# An antibody Fv against a mercuric transport protein

A loop lysine, met by both antibody chains at once, is the landmark of this binding site. The target is the periplasmic component of a mercuric transport protein from Candidatus Heimdallarchaeota archaeon LC_3, possibly a single domain of it.

Target sequence: MLNKKISKFSIFGMNCGNCVRNIRNSLTKIKGIDRVSINFFKKEAEIIFDPKFIQISTITEVINSLGYKGQEIATFELNQ

Starting Fv: VH: QVQLVQSGPEVKKPGTSMKISCKASGFTITNRVIQWVRQARGQRLEWIGWIIVDNGNTNYAQKFQERVTITRDMSTSTAYMELSSLRSEDTAVYYCAASSGLNWGMQYWGQGTLVTVSS VL: DIQMTQSPSSLSASVGDRVTITCRASQSVQLQLNWYQQKPGRAPKLLIYAADDLQSGVPSRFSGSGSGTDFTLTISSLQPEDFATYYCQQTRSEPYTFGQGTKLEIK

Predicted starting complex, target first:
Amino acid sequence: MLNKKISKFSIFGMNCGNCVRNIRNSLTKIKGIDRVSINFFKKEAEIIFDPKFIQISTITEVINSLGYKGQEIATFELNQ
Amino acid sequence: QVQLVQSGPEVKKPGTSMKISCKASGFTITNRVIQWVRQARGQRLEWIGWIIVDNGNTNYAQKFQERVTITRDMSTSTAYMELSSLRSEDTAVYYCAASSGLNWGMQYWGQGTLVTVSS
Amino acid sequence: DIQMTQSPSSLSASVGDRVTITCRASQSVQLQLNWYQQKPGRAPKLLIYAADDLQSGVPSRFSGSGSGTDFTLTISSLQPEDFATYYCQQTRSEPYTFGQGTKLEIK
């Protein structure tokens, strides 16, 4: 996973069981998103992505366009 | 109204180069990816490469890496593809297509440019 | 390279029929799978992107499903203008390969 990053996001407004599936599916369809893991109870997501194709600001915009409020907490280079 | 217009057909000799233009009409290519594919007669579509318009970054299929150059001119909303060292196997219809930066399905297509390579 | 294999290579159907075309990837492409329609002498037209999202302006009789390696394009009620060749394409990993095509003929 050369040049991949992993970001943790808080997601405000994730109040129903179907929210997890909706967010995961919508993000997974985007070019450059490799994996989306969502913790409904913590209201958090971990997203593995390739910065060549997508940036954190764009990921945030997509979360917000779905009707939620996304905020990046931390971003790290993914271990090889 | 919204379309990609490609330059006209070309007949080329082996060993020469060709360059196809792809101009957006009714929209601009900002925030888009321009991709190039070709189709030889009776064959499936073959992907050549892409350019991310906003930053100019490109990538090419390994098969074309040493012979293809994709560029763009943002002021004219035009992309270009140049293929060098032409051979008869390069005879095909060449297409440009525009994708969004988020989804890389090829939404808008040029009309195609027939390039014939013969001696 | 990810190999894309379509089934069937050709089929004949009548107006009004439900038509199903499948596409199999040699390794997972997740949801990065597109479907195109191409008529002779014409550029391809995007029908479905991201496995199941209908492209704007495409009739609702077209739908896509699947994830990973197995994908399906469905035409719920075949119309005369649907006579064409259909291609799948993956955009997960370069080169972004196409299937060999499925030629749909109307009886």
């Amino acid at each position: 996973m050369l040049n991949k990053k992993i970001s943790k996001f808080s997601i405000f407004g994730m109040n129903c069981g179907n929210c997890v599936r909706n967010i995961r599916n919508s993000l997974t369809k985007i070019k450059g998103i490799d994996r989306v893991s969502i913790n409904f109870f913590k209201k958090e997501a971990e997203i593995i992505f390739d910065p060549k194709f997508i940036q954190i600001s764009t990921i945030t915009e997509v979360i917000n366009s779905l009707g939620y409020k996304g905020q990046e907490i931390a971003t790290f280079e993914l271990n090889q | 109204q919204v379309q990609l217009v490609q330059s006209g057909p070309e007949v080329k000799k082996p060993g020469t180069s060709m360059k196809i233009s792809c101009k957006a009409s009714g929209f601009t290519i900002t925030n888009r990816v321009i991709q190039w594919v070709r189709q030889a007669r009776g064959q499936r579509l073959e992907w050549i490469g892409w350019i991310i318009v906003d930053n100019g970054n490109t990538n090419y299929a390994q098969k074309f890496q040493e012979r293809v150059t994709i560029t763009r001119d943002m002021s004219t909303s035009t992309a270009y593809m140049e293929l060098s060292s032409l051979r008869s196997e390069d005879t095909a219809v060449y297409y440009c297509a525009a994708s969004s930066g988020l989804n890389w399905g090829m939404q808008y297509w040029g009309q195609g440019t027939l390039v014939t390579v013969s001696s | 390279d990810i190999q894309m294999t379509q089934s069937p290579s050709s089929l004949s159907a009548s107006v009004g029929d439900r038509v199903t075309i499948t596409c199999r990837a040699s390794q997972s492409v997740q949801l990065q799978l597109n479907w195109y329609q191409q008529k002779p002498g014409r550029a391809p037209k995007l029908l479905i992107y991201a496995a199941d999202d209908l492209q704007s302006g495409v009739p609702s009789r077209f739908s896509g499903s699947g994830s990973g390696t197995d994908f399906t394009l469905t035409i719920s009620s075949l119309q005369p203008e649907d006579f064409a060749t259909y291609y799948c394409q993956q955009t997960r990993s370069e080169p972004y390969t196409f299937g060999q095509g499925t030629k749909l003929e109307i009886k």

Heavy- and light-chain residues carry the prefixes H: and L:, and target residues carry none. Numbering is sequential along each chain. Structures and outcomes alike are computed, not measured, with each effect resting on a model's judgement of the interface.

The landmark lysine is K31. Nearby, the light chain meets helix residues T28 and K29 and strand residue D34, while the heavy chain covers loop residues K52 and F53. Each candidate adds one mutation to the parent, the best design so far.

## 1. L:R92S

Carrying L:R92S, the binder is predicted to be weaker than the parent. The CDR-L3 arginine forms a salt bridge with D34, whereas serine only grazes K31, and L:L31 loses its packing on T28 as well. A short, neutral side chain seems unable to replace what arginine offers.

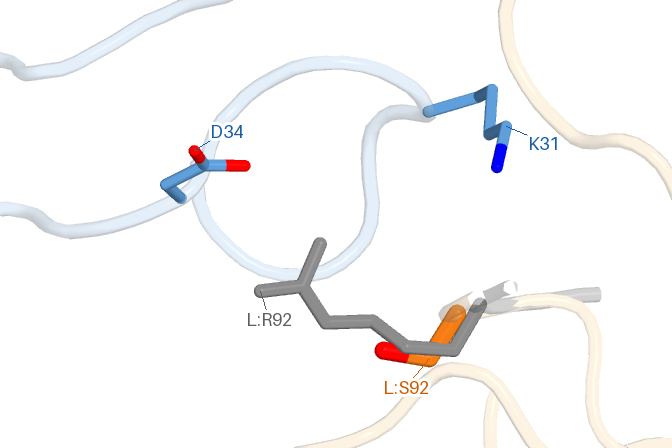
L:R92S near K31 and D34, with the old side chain gray, the new one orange and target residues blue. Dashes in these pictures mark polar contacts in a single prediction; the text goes by what most predictions agree on, which may be fewer bonds.

## 2. H:I52N

Against the parent, H:I52N loses heavily on predicted binding. The CDR-H2 isoleucine only brushes K52, yet with asparagine the model cannot place the binder reliably. So slight a contact hardly explains the loss, though the position may need a nonpolar side chain.

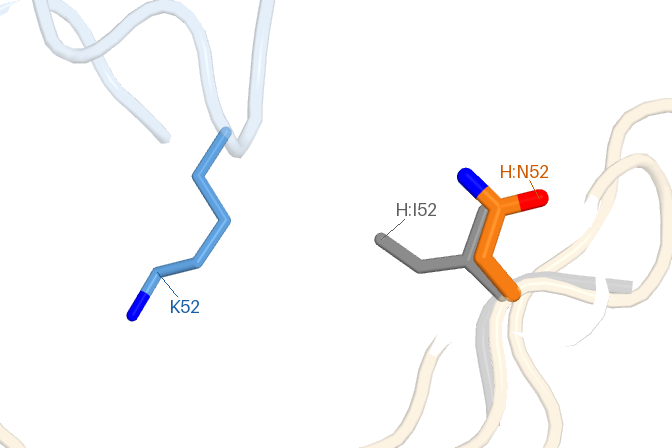
H:I52N beside target K52.

## 3. L:L31F

L:L31F appears to impair binding in the model. The CDR-L1 leucine rests on T28 and K29. Phenylalanine keeps only K29, and neighbouring L:Q32 loses its hydrogen bond to the T28 backbone. The ring probably fits the helix less well than leucine does.

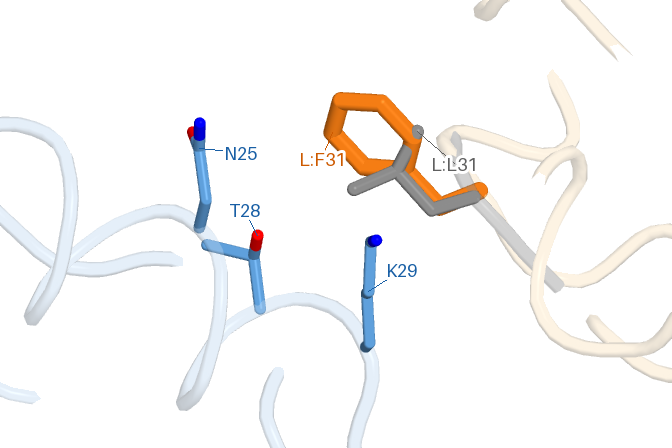
L:L31F with N25, T28 and K29.

## 4. H:I52M

Given H:I52M, the binder is expected to bind the target better. Where isoleucine scarcely reaches K52, methionine packs against both K52 and F53. Its longer, flexible, nonpolar chain plausibly suits the lysine's hydrocarbon stem and the aromatic ring. This candidate becomes the parent.

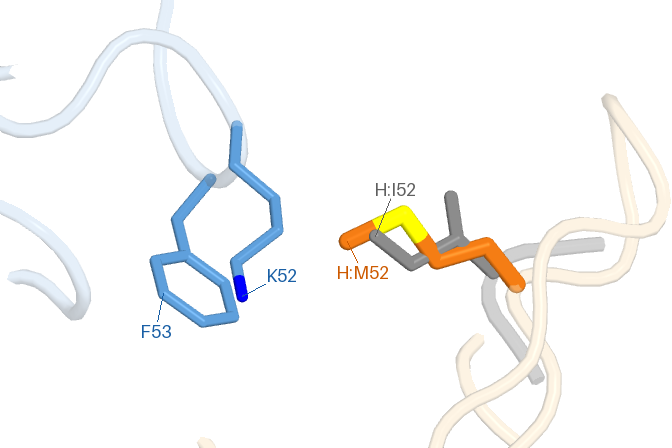
H:I52M with K52 and F53.

## 5. H:L102P

With H:L102P, the binder is predicted to be far weaker than the parent. The CDR-H3 leucine shares a backbone-to-backbone hydrogen bond with K31, and the proline variant has no dependable pose. Proline lacks an amide hydrogen and restricts the main chain, either of which could upset this pairing.

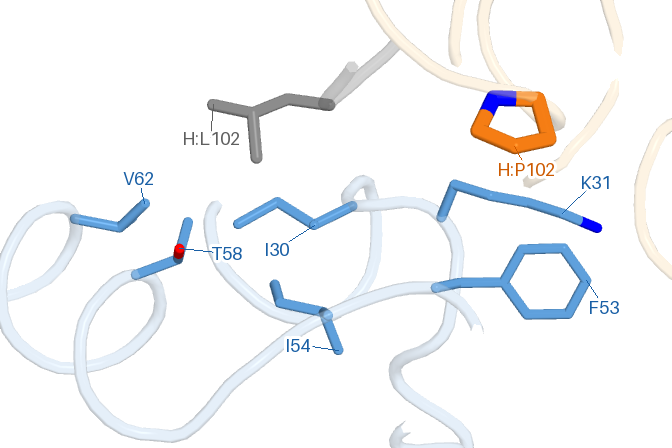
H:L102P laid onto the parent's pose, with I30, K31, F53, I54, T58 and V62.

## 6. L:R92Y

Compared with the parent, L:R92Y likely ties on predicted binding. The salt bridge to D34 gives way to a backbone hydrogen bond with K31. Since tyrosine is tolerated and serine is not, size or the replacement bond may matter as much as charge. The parent keeps arginine.

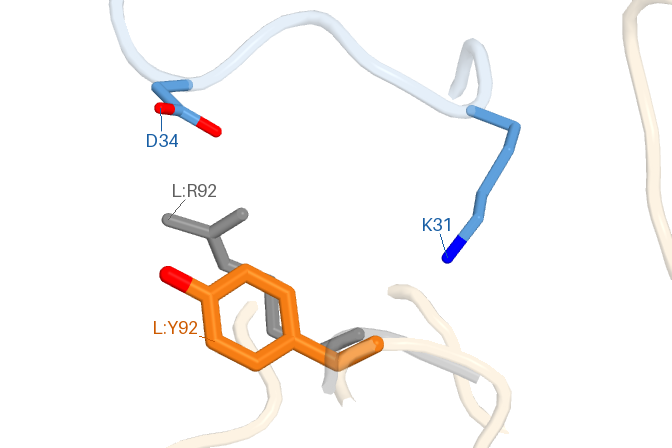
L:R92Y with K31 and D34.

## 7. L:L31I

L:L31I appears to impair modelled binding severely. Like leucine, isoleucine packs on T28 and K29, but its neighbours suffer: L:Q30 loses its packing on T28, and L:Q32 its hydrogen bonds to the T28 and K29 backbones. Both isoleucine and phenylalanine disturb L:Q32, suggesting that leucine's particular shape keeps the loop seated on the helix.

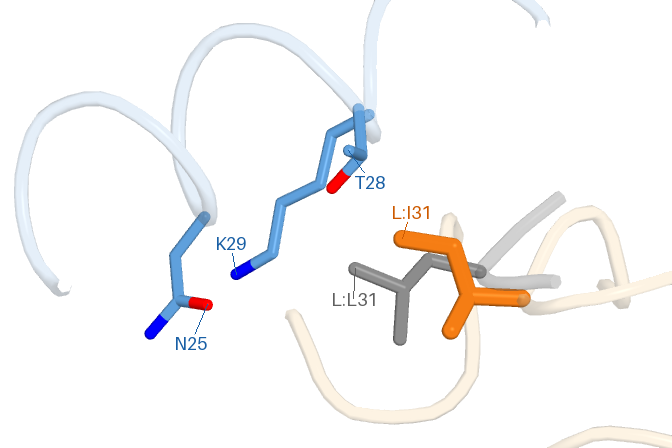
L:L31I with N25, T28 and K29.

## 8. H:N57L

If the binder is given H:N57L, it is expected to bind better. The CDR-H2 asparagine has no lasting contact with the target, while leucine packs on K52. Lysine is nonpolar along much of its length, so leucine probably extends the hydrophobic cover over it. The mutation joins H:I52M in the parent.

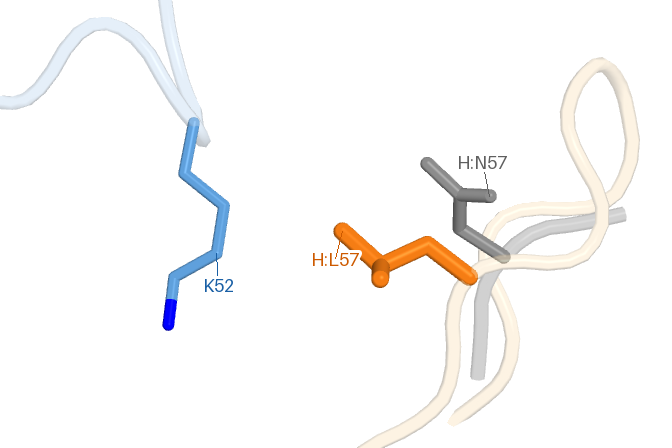
H:N57L beside target K52.

## 9. H:T28S

Carrying H:T28S, the binder is predicted to be about as strong as the parent. Neither threonine nor serine at this CDR-H1 position touches the target consistently, so removing a methyl group presumably matters little. The mutation is not kept.

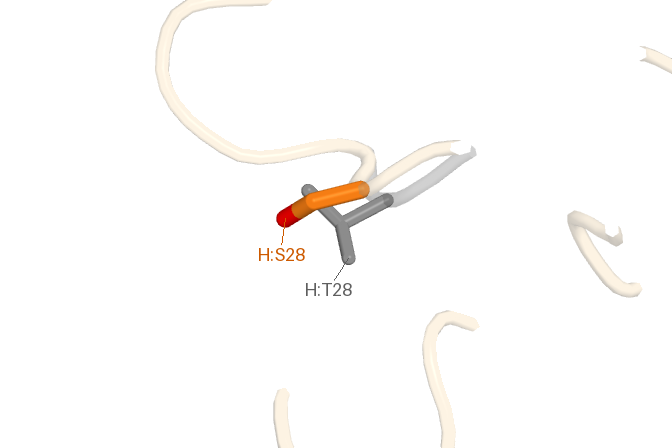
H:T28S, with no target residue near enough to be drawn.

## 10. H:L102F

Against the parent, H:L102F loses by a wide margin on predicted binding. Phenylalanine preserves the backbone bond with K31 and adds packing on T58, so the contacts do not explain the result. Alongside proline, it suggests that the position is sensitive to side-chain shape.

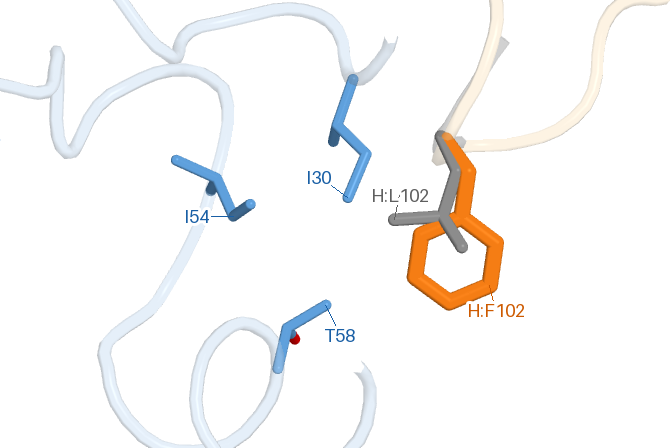
H:L102F with I30, I54 and T58.

## 11. L:T91I

L:T91I appears to leave computed binding about unchanged. This CDR-L3 residue hydrogen-bonds to K31 through its backbone, and isoleucine, which is β-branched like threonine, does the same. The hydroxyl seems dispensable, but with no gain the parent stands.

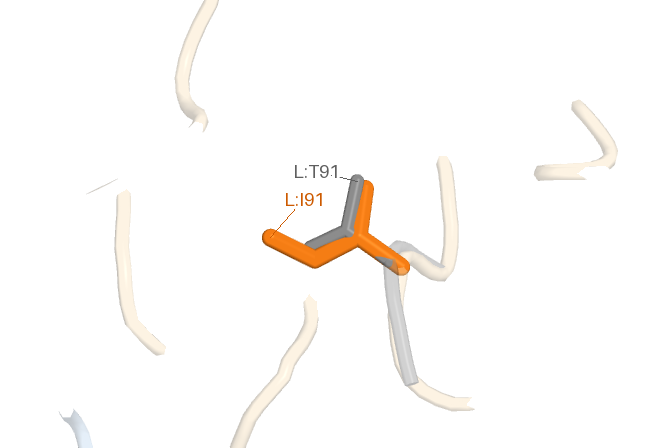
L:T91I, with no target residue near enough to be drawn.

## 12. H:W104Q

Given H:W104Q, the binder is expected to bind far worse. The CDR-H3 tryptophan lies against K31 and F53, and with glutamine no trustworthy complex emerges. A slim polar side chain probably cannot replace the broad indole surface serving both residues.

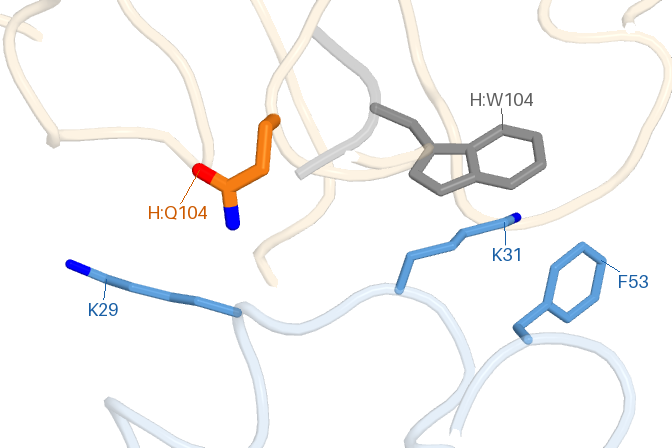
H:W104Q laid onto the parent's pose, with K29, K31 and F53.

## 13. L:A50L

With L:A50L, predicted binding is much weaker than the parent's. The CDR-L2 alanine packs on K29, which also forms salt bridges with L:D52 and L:D53. Leucine leaves the pose uncertain, perhaps because there is little spare room beside this lysine.

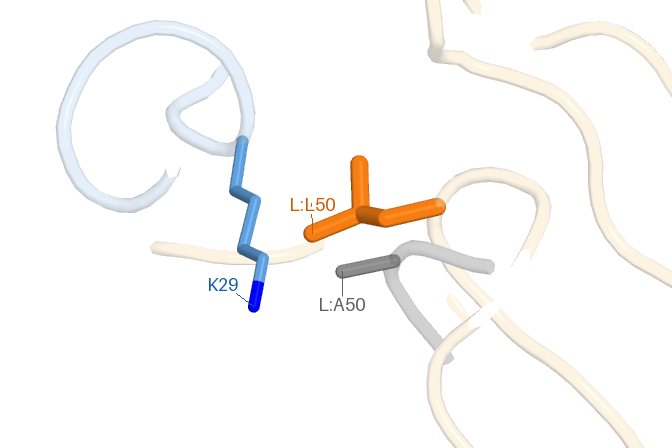
L:A50L beside K29.

## 14. H:W104E

Set against the parent, H:W104E suffers a large loss in predicted binding. Tryptophan's packing on K31 and F53 again gives way to an unreliable pose. Glutamate could in principle pair with a lysine, but it fares like glutamine, which points to the missing ring as the common cause.

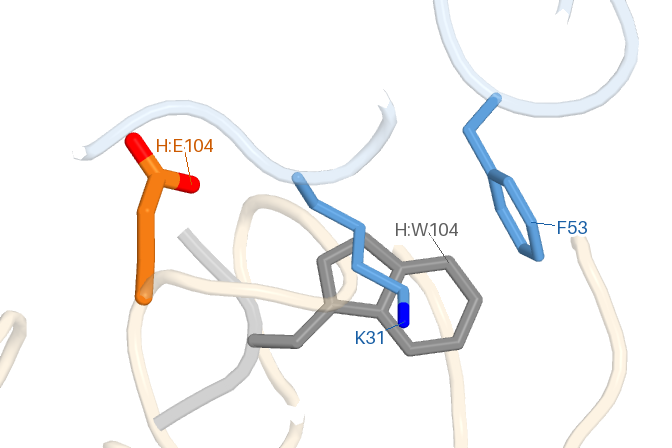
H:W104E laid onto the parent's pose, with K31 and F53.

## 15. L:A50D

L:A50D appears to weaken binding in the model. Aspartate packs on K29 as alanine does, without adding a salt bridge, and L:Q32 trades its hydrogen bond to the T28 backbone for one to the I30 backbone. Both larger replacements lose, consistent with a tight space.

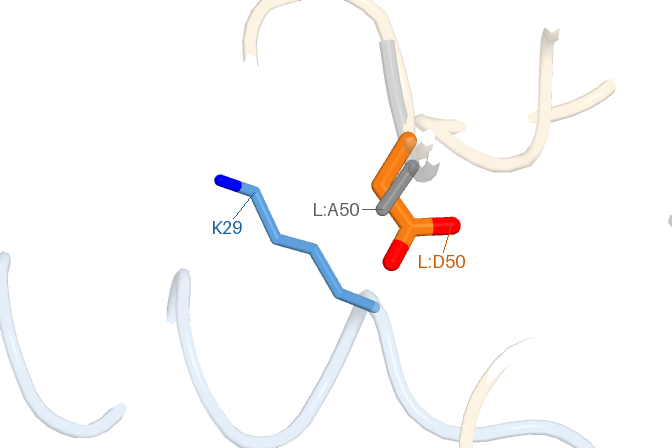
L:A50D beside K29.

## 16. L:Q30N

If given L:Q30N, the binder is expected to bind much as before. Both amides pack on T28 and hydrogen-bond to the D34 backbone, so this CDR-L1 position seems to tolerate the shorter reach. Glutamine stays.

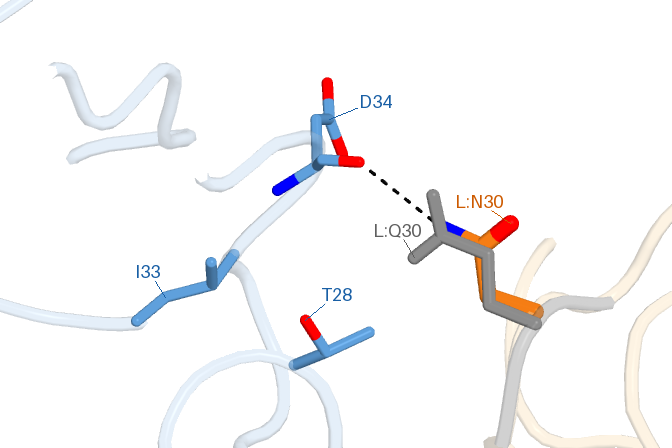
L:Q30N with T28, I33 and D34.

## 17. H:G101K

Carrying H:G101K, the binder is predicted to be stronger than the parent. The CDR-H3 glycine grazes F53, lysine only brushes K31 and F53, and H:M52 loses its packing on K52. These contacts do not account for the gain, though replacing glycine might steady the loop. The mutation is kept.

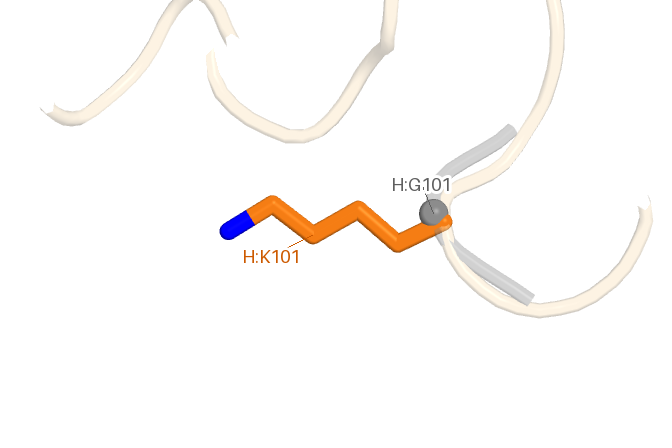
H:G101K, with no target residue near enough to be drawn.

## The final design

The best design combines H:I52M, H:N57L and H:G101K. Its interface is modelled with confidence, and its predicted binding is far better than that of the starting Fv.

Final Fv: VH: QVQLVQSGPEVKKPGTSMKISCKASGFTITNRVIQWVRQARGQRLEWIGWIMVDNGLTNYAQKFQERVTITRDMSTSTAYMELSSLRSEDTAVYYCAASSKLNWGMQYWGQGTLVTVSS VL: DIQMTQSPSSLSASVGDRVTITCRASQSVQLQLNWYQQKPGRAPKLLIYAADDLQSGVPSRFSGSGSGTDFTLTISSLQPEDFATYYCQQTRSEPYTFGQGTKLEIK

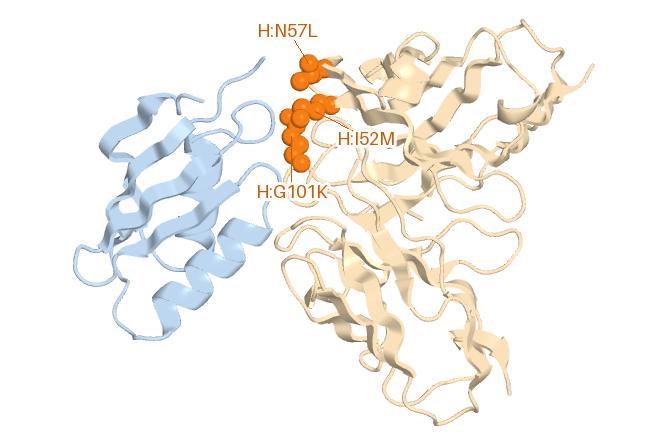
The final complex, with the target pale blue, the binder pale orange and side chains that differ from the start as orange spheres.

## What the target wants

Around K31, the predictions favor tryptophan at H:104, which also covers F53, and hydrogen bonds from L:Y96 and the backbones of H:102 and L:91. Leucine is preferred at H:102 and lysine over glycine at H:101, while L:91 accepts threonine or isoleucine.

Over K52 and F53, they favor nonpolar packing from H:W50, methionine at H:52 and leucine at H:57.

Along the helix, they favor leucine at L:31 and a small alanine at L:50. In the model, L:Q32 bonds to the T28 and K29 backbones and L:D52 and L:D53 pair with K29, though these three are untested by mutation. Toward D34, either amide serves at L:30, and arginine or tyrosine at L:92.

The changes to avoid, by prediction, are glutamine or glutamate at H:104, asparagine at H:52, proline or phenylalanine at H:102, isoleucine or phenylalanine at L:31, leucine or aspartate at L:50, and serine at L:92.